Biochemist: The target is an invasion associated locus B family protein from Labrys.

Its sequence is: MTPFCREESMLKTSLSLAFALLVSAAQAQTQAQDAAPAKSPLPGGASSIQESYEDWRVLCNVVNNAKQCAIQQVQSDTKTGQRVLAVELNPRADGGTSGNLVMPFGLQFDAGVSLALDAGTNGKPLNYKTCIPAGCLVPLALDANTITALKAGKELKLTAKSVDDGVKPLVFTVSLKGFGPALDRATAILK

The starting minibinder is: MKLLAKYQLGEGHYMALYKEDDYYYVEDYYKDKDGIRIVNITYLEPDITEDTARKQFEELLEEVN

Co-folded model of the target and the binder:
């Protein structure tokens, strides 16, 4: 048997619906409404996909018969498993990409979040929009030129300030390893 | 071992592509609250690229789906 170290996937819909197919006599007298009559438009006909490209993931599913994709990097505390930081980006057909930084709680909103590519200088601070249980959101809108630069870069540094010490910056590092392949893959799936 | 791809084929039914040190394999499995039940494991040819492994994974998905 292969190693059993695998990602656990939570099943949100009733799993018994799939097995109810096997009990009914009709041609998969399924609760067919939960399984679309036609195969999903995603690769392999899958209802959802997850692909890993170094430090980035591609996540796609289908909502209202339309494909949706995001690319993601999530950083967690290795001791507690709690999320510290996430970046979620949604490519668009026009070549731009929008999304959010999901910042940890306890940061000064007035300071915003400044981004720097590799050894570059910080850009103007981005504003927080709102907080949700997963963290505090900072909207991103990345144009094609910025995406080209990110594909060539190694890391993106996020600078913020803690409420505990307003003079001392906090720096978070987002790896760009796999960013280009992940974004290209998500874009290709959406076409 | 690294998870390279995981596709959901139905409720609780997955196919996943994994990379070990120098080989790739594909698991076809079911997952519910009681655990994981592996249906099949396919080991891919040695000395292939990751891109080739991903293409072969998609081919295997089409054979099942």
């Amino acid at each position: 048997m292969t190693p059993f170290c695998r990602e656990e996937s939570m099943l949100k819909t009733s799993l018994s619906l799939a097995f109810a197919l096997l009990v009914s006599a009709a041609q998969a007298q399924t609760q067919a409404q939960d399984a679309a009559p036609a195969k999903s438009p995603l690769p392999g006909g899958a209802s959802s996909i997850q692909e890993s490209y170094e430090d980035w993931r591609v996540l796609c599913n289908v909502v209202n018969n339309a494909k949706q994709c995001a690319i993601q990097q999530v950083q967690s505390d290795t001791k507690t498993g709690q999320r510290v930081l996430a970046v979620e980006l949604n490519p668009r057909a026009d070549g731009g990409t929008s999304g959010n930084l999901v910042m940890p709680f306890g940061l000064q909103f007035d300071a915003g979040v400044s981004l720097a590519l590799d050894a570059g200088t910080n850009g103007k601070p981005l504003n927080y929009k709102t907080c949700i249980p997963a963290g505090c959101l900072v909207p991103l809108a990345l144009d094609a030129n910025t995406i080209t630069a990110l594909k060539a870069g190694k890391e993106l540094k996020l600078t913020a300030k803690s409420v505990d010490d307003g003079v001392k910056p906090l720096v978070f590092t987002v790896s760009l390893k796999g960013f280009g392949p992940a974004l290209d893959r998500a874009t290709a799936i959406l076409k | 071992m690294k998870l390279l791809a995981k596709y959901q084929l139905g409720e609780g039914h997955y196919m996943a592509l994994y990379k070990e040190d120098d080989y790739y394999y594909v698991e076809d499995y079911y997952k519910d609250k009681d655990g994981i039940r592996i249906v099949n494991i396919t080991y891919l040819e040695p000395d292939i690229t990751e891109d080739t492994a991903r293409k072969q994974f998609e081919e295997l998905l089409e054979e099942v789906n």

Structural biologist: Every structure and effect on binding discussed here is computed rather than measured.

Biochemist: What does the first step, Y18F+D32L+I36L, do to the binder?

Structural biologist: It ranks far lower, so the starting design remains the current lead. Binder Y18, on strand 2, rests against target R6, while D32 and I36, on strands 3 and 4, have no lasting partners. Removing a hydroxyl and a charge makes the sheet less polar, but the variant has no reliable bound model, and no single change can be blamed.

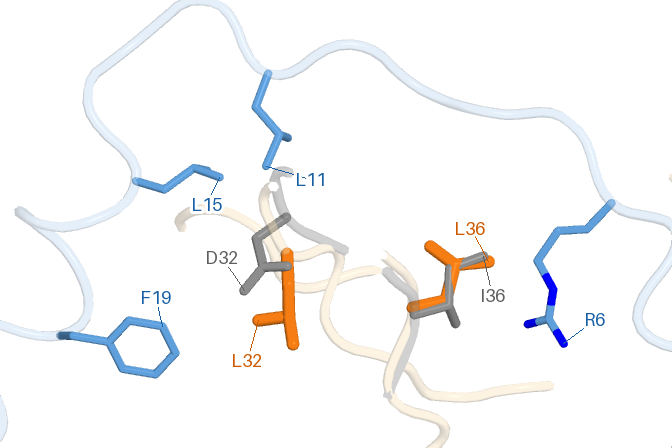
Binder I36L and D32L on the earlier pose, with old side chains gray, new ones orange, and target R6, L11, L15 and F19 blue. In every panel, a dashed line is a polar contact in that particular model; the text follows the consensus of the predictions, so the two can differ.

Biochemist: What about K6L+E45K?

Structural biologist: Predicted affinity decreases sharply, and the pair is dropped. Binder K6, on strand 1, hydrogen-bonds with target Q50 backbone to backbone, which leucine could also do in principle. Binder E45 lies in a loop without steady target contact. The variant cannot be placed with confidence, and these contacts don't explain why.

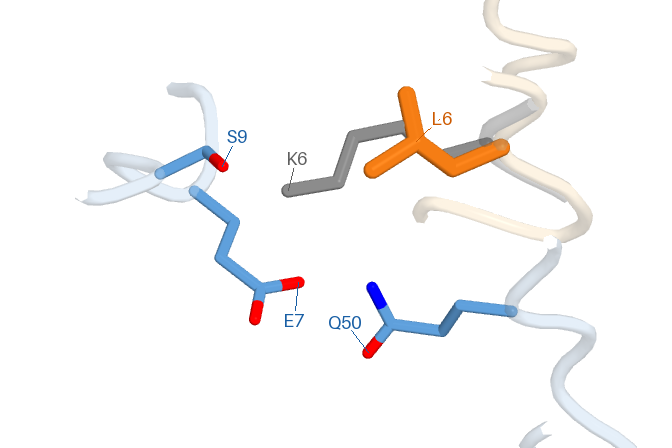
Binder K6L on the earlier pose, with target E7, S9 and Q50.

Biochemist: And K6L+E58L?

Structural biologist: That ranks far higher and becomes the current lead. The binder shifts, with its L6 keeping the backbone bond to target Q50. On the binder's helix, E58 forms a salt bridge with target R185 but also sits near the negative target E51; its replacement, L58, just grazes target P43 and R185. Relieving that repulsion may outweigh losing the salt bridge, though the two changes share the credit.

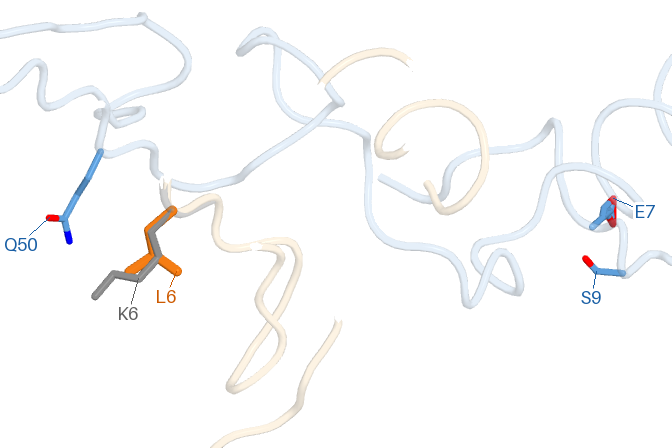
Binder K6L, with target E7, S9 and Q50.

Biochemist: From that design, what does Y7R do?

Structural biologist: It is expected to reduce affinity greatly. Binder Y7, on strand 1, nestles against target P43, A46, I49 and E51, and hydrogen-bonds to E51 and R185. With arginine, no convincing complex emerges. It probably cannot replace the ring's packing, and it would put a positive charge near target R185. The tyrosine stays.

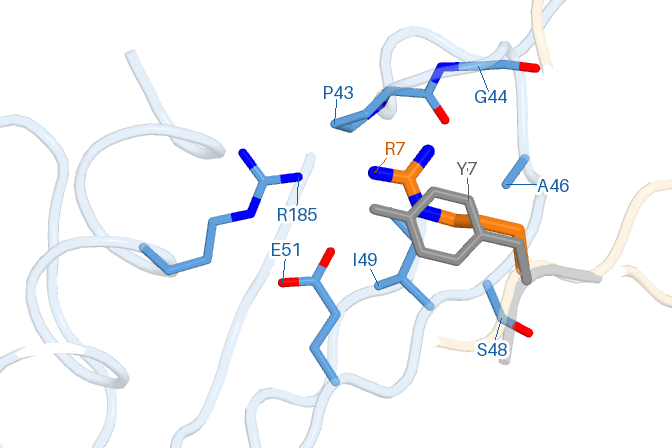
Binder Y7R on the earlier pose, with target P43, A46, I49, E51 and R185.

Biochemist: How does R54E, on the helix, fare?

Structural biologist: Predicted affinity is much lower. Binder R54 donates a hydrogen bond to the backbone of target S52 and lies against target Y53. Glutamate cannot donate that bond and would bring negative charge toward target E51, which may explain why no dependable binding mode appears. The arginine is kept.

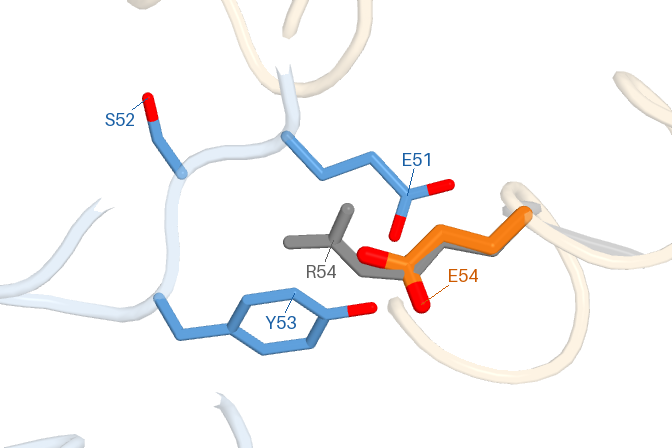
Binder R54E on the earlier pose, with target E51, S52 and Y53.

Biochemist: What happens with R54K+L58R+E62L?

Structural biologist: The trio ranks far lower and is set aside, its placement uncertain. Lysine keeps the charge at binder position 54 but lacks the flat guanidinium group that seems to suit target S52 and Y53. Binder R58 could repel target R185, while E62 has only a faint contact with target G44 to lose. Their effects cannot be separated.

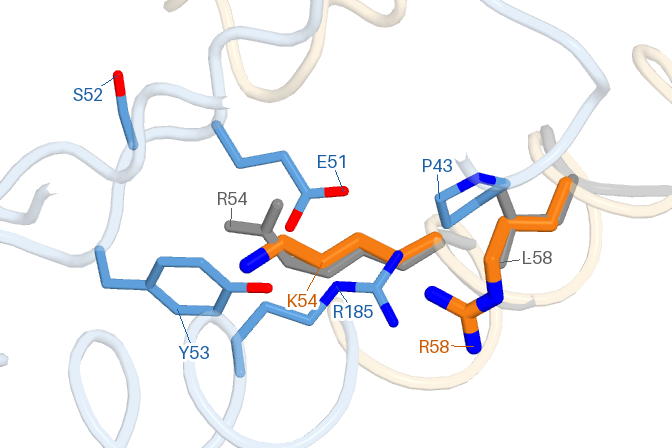
Binder R54K and L58R on the earlier pose, with target P43, E51, S52, Y53 and R185.

Biochemist: And L4D+E62K?

Structural biologist: Predicted affinity decreases steeply, so the current lead stands. Binder L4 pairs its backbone with that of target S52. Aspartate is a poor strand former and might loosen this pairing, but there is no trustworthy pose to inspect, and the charge reversal near target G44 could contribute too.

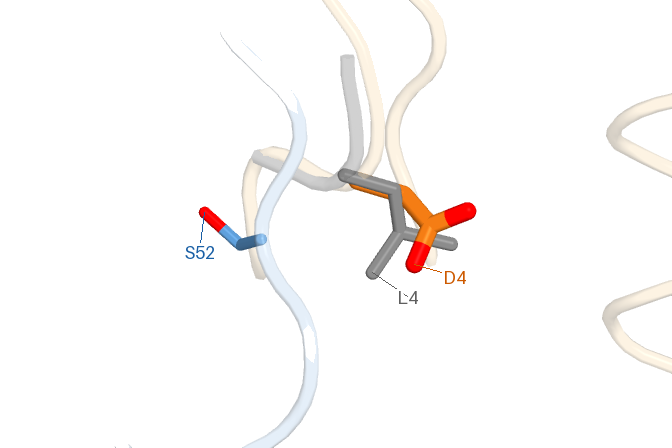
Binder L4D on the earlier pose, with target S52.

Biochemist: What comes of L4Q+Y7T+E62K?

Structural biologist: This also ranks far lower and is discarded, with no clear bound arrangement. Glutamine could in principle keep the backbone bond to target S52, but threonine looks too short to stretch from target A46 and I49 to R185 as tyrosine does. That is a plausible cause, though the other two changes may matter.

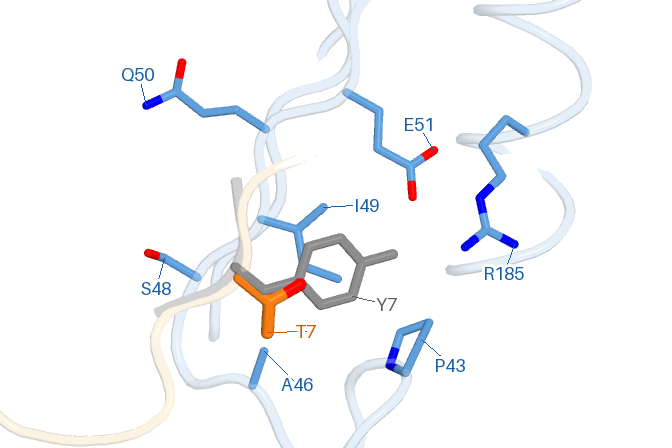
Binder Y7T on the earlier pose, with target P43, A46, I49, E51 and R185.

Biochemist: How about L9P+E62N+N65Y?

Structural biologist: Predicted affinity is lower, and none of them is retained. Binder L9 sits against target A46, whereas proline only brushes G45 and A46. Binder position 62 still skims target G44. At the binder's tail, N65 hydrogen-bonds with target K39 and G44, but tyrosine finds no steady partner. The shifted pose brings binder L61 against target G44, apparently too little to offset the losses along this loop.

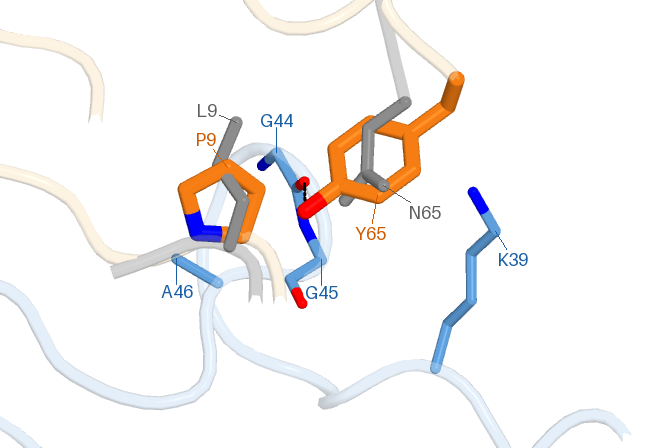
Binder N65Y and L9P, with target K39, G44, G45 and A46.

Biochemist: What is the effect of L6F+R54L+L61E?

Structural biologist: Together they are expected to reduce affinity substantially, leaving the current lead in place. Leucine at binder position 54 cannot make arginine's hydrogen bond to target S52. Binder F6 adds bulk where the backbone pairs with target Q50, and E61 puts a charge near target G44. Without a credible complex, any of these could be responsible.

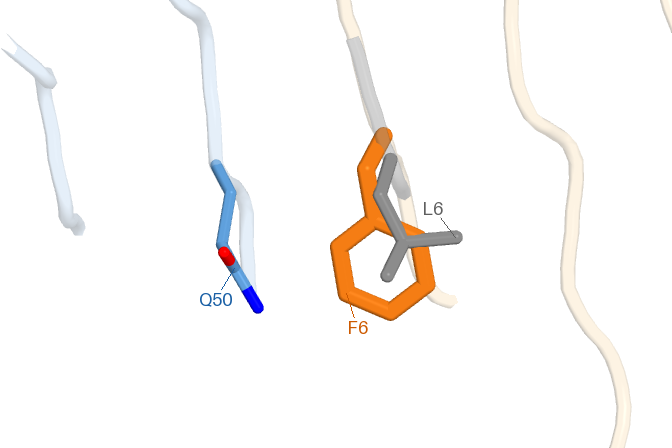
Binder L6F on the earlier pose, with target Q50.

Biochemist: And L58E+E62T?

Structural biologist: The pair ranks far lower and is not adopted. Binder L58 lightly meets target P43 and R185, and E62 grazes target G44; the variant has no well-defined pose. Restoring glutamate at 58 may revive the repulsion with target E51, although E62T prevents a clean comparison.

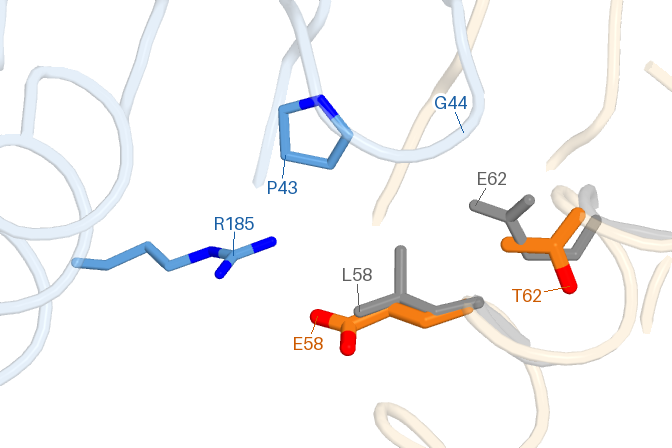
Binder L58E and E62T on the earlier pose, with target P43, G44 and R185.

Biochemist: What does R54L do alone?

Structural biologist: Predicted affinity is far lower, so R54 stays. Leucine might offer target Y53 a nonpolar surface, but its side chain cannot bond to target S52, and the binder no longer docks convincingly. Together with the glutamate result, this suggests the position needs arginine's reach and hydrogen-bond donors.

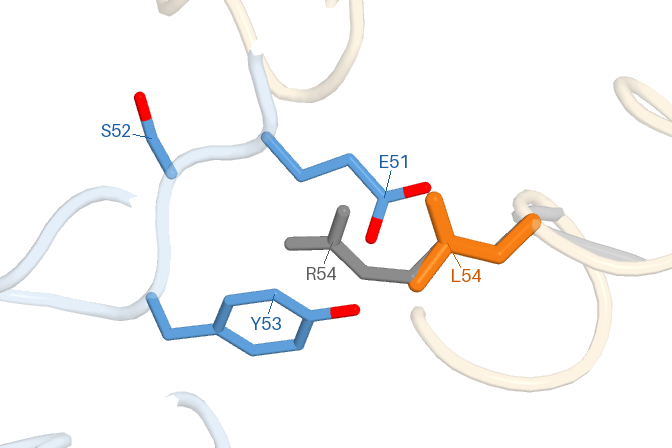
Binder R54L on the earlier pose, with target E51, S52 and Y53.

Biochemist: And Y7L alone?

Structural biologist: It ranks much lower and is rejected. Leucine still contacts target A46 and I49, but loses the packing with P43 and E51 and the hydrogen bonds to E51 and R185. The pose moves, and binder L3 loses its backbone bond to target S52. Hydrophobicity alone seems insufficient at this partly nonpolar, partly charged patch.

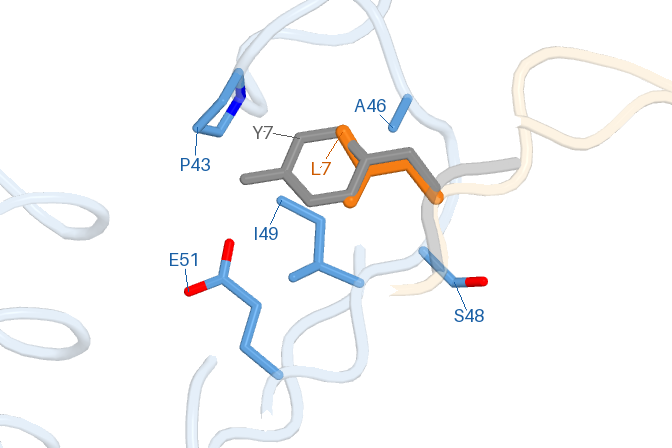
Binder Y7L in the new pose, with target P43, A46, S48, I49 and E51.

Biochemist: How does L3E, on strand 1, fare?

Structural biologist: Predicted affinity increases, making this the current lead. Binder E3 makes the same backbone bond to target S52 as leucine, while the pose shifts and binder N65 loses its bond to target K39. Glutamate may suit an exposed position better, but the contacts don't account for the gain.

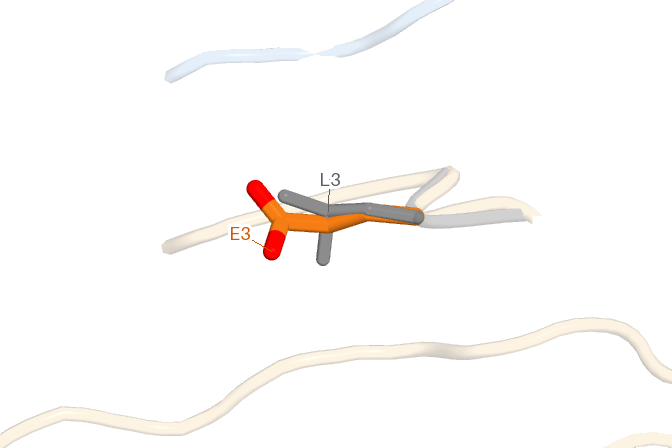
Binder L3E in the new pose, with no target residue close enough to draw.

Biochemist: What about E27A+E45K+V64A?

Structural biologist: That ranks lower, so the current lead is unchanged. These binder positions lie on strand 3, a loop and the helix, and none holds a steady target contact before or after. The starting design's salt bridge from binder E27 to target R6 is already absent. The pose moves, but the cause of the loss is unclear.

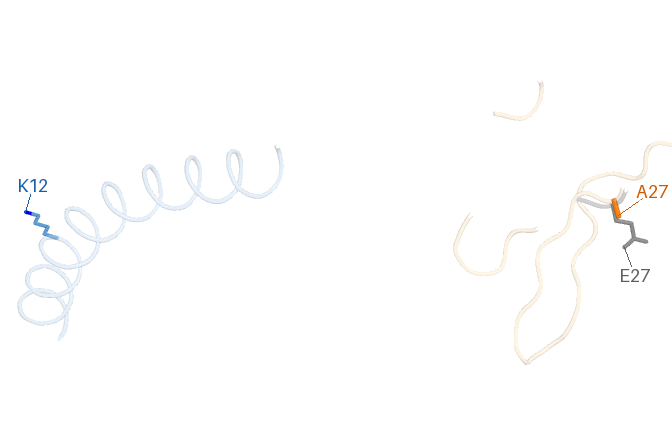
Binder E27A, with target K12.

Biochemist: And Y25K+N40K+L61V?

Structural biologist: This step is expected to enhance affinity, and all three changes are carried forward. Binder V61 settles against target G44, which leucine only skims. As the pose adjusts, binder L58 closes onto target P43, and binder N65 gains a hydrogen bond to the backbone of target G45. A snugger fit along this loop may explain the gain. Binder positions 25 and 40, on strands 3 and 4, have no steady target contact either way, but the lysines could help indirectly.

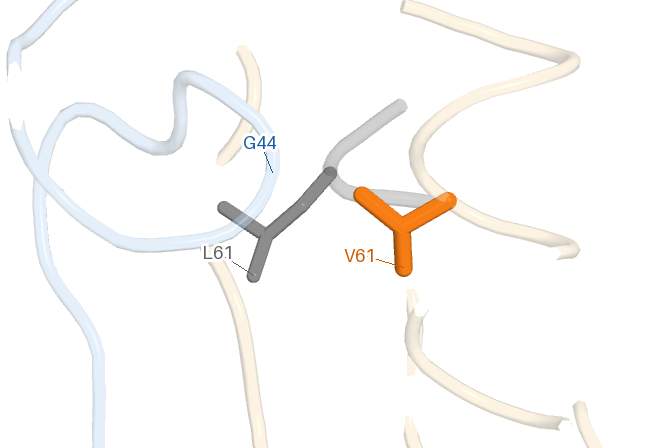
Binder L61V, with target G44.

Biochemist: Which design is best overall?

Structural biologist: The one carrying L3E+K6L+Y25K+N40K+E58L+L61V. It ranks far higher than the start, and its interface is predicted with confidence.

Its sequence is: MKELALYQLGEGHYMALYKEDDYYKVEDYYKDKDGIRIVKITYLEPDITEDTARKQFLELVEEVN

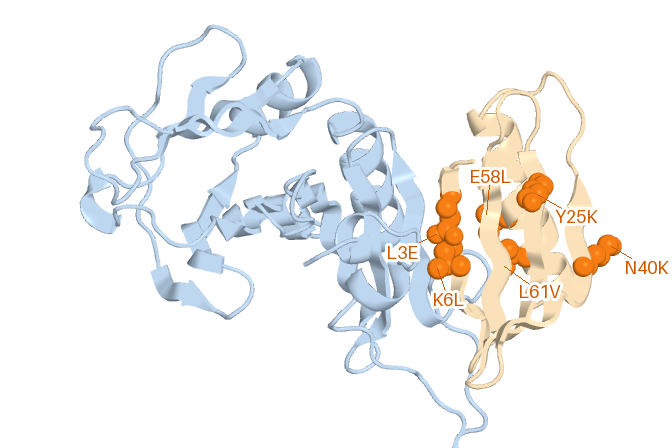
The whole final complex, with the target pale blue, the binder pale orange and side chains that differ from the start as orange spheres.

Biochemist: So what does this target want from a binder?

Structural biologist: The predictions favor a strand paired with target S47 to S52 through the backbones of binder positions 3, 4, 6 and 8, with the side chain of binder Q8 also bonding to target S48. Two binder side chains stand out: tyrosine at 7, combining ring packing with hydrogen bonds to target E51 and R185, and arginine at 54, reaching target S52 and Y53. Along the target's P43 to A46 loop, they favor aliphatic residues at binder positions 9, 58 and 61, and asparagine at 65 to bond with the loop's backbone.

They argue most clearly against replacing binder Y7 or R54. More tentatively, because the evidence comes from combined changes, they disfavor aspartate at 4, proline at 9, a bulky ring at 65, and either charge at 58, close to the oppositely charged target residues E51 and R185.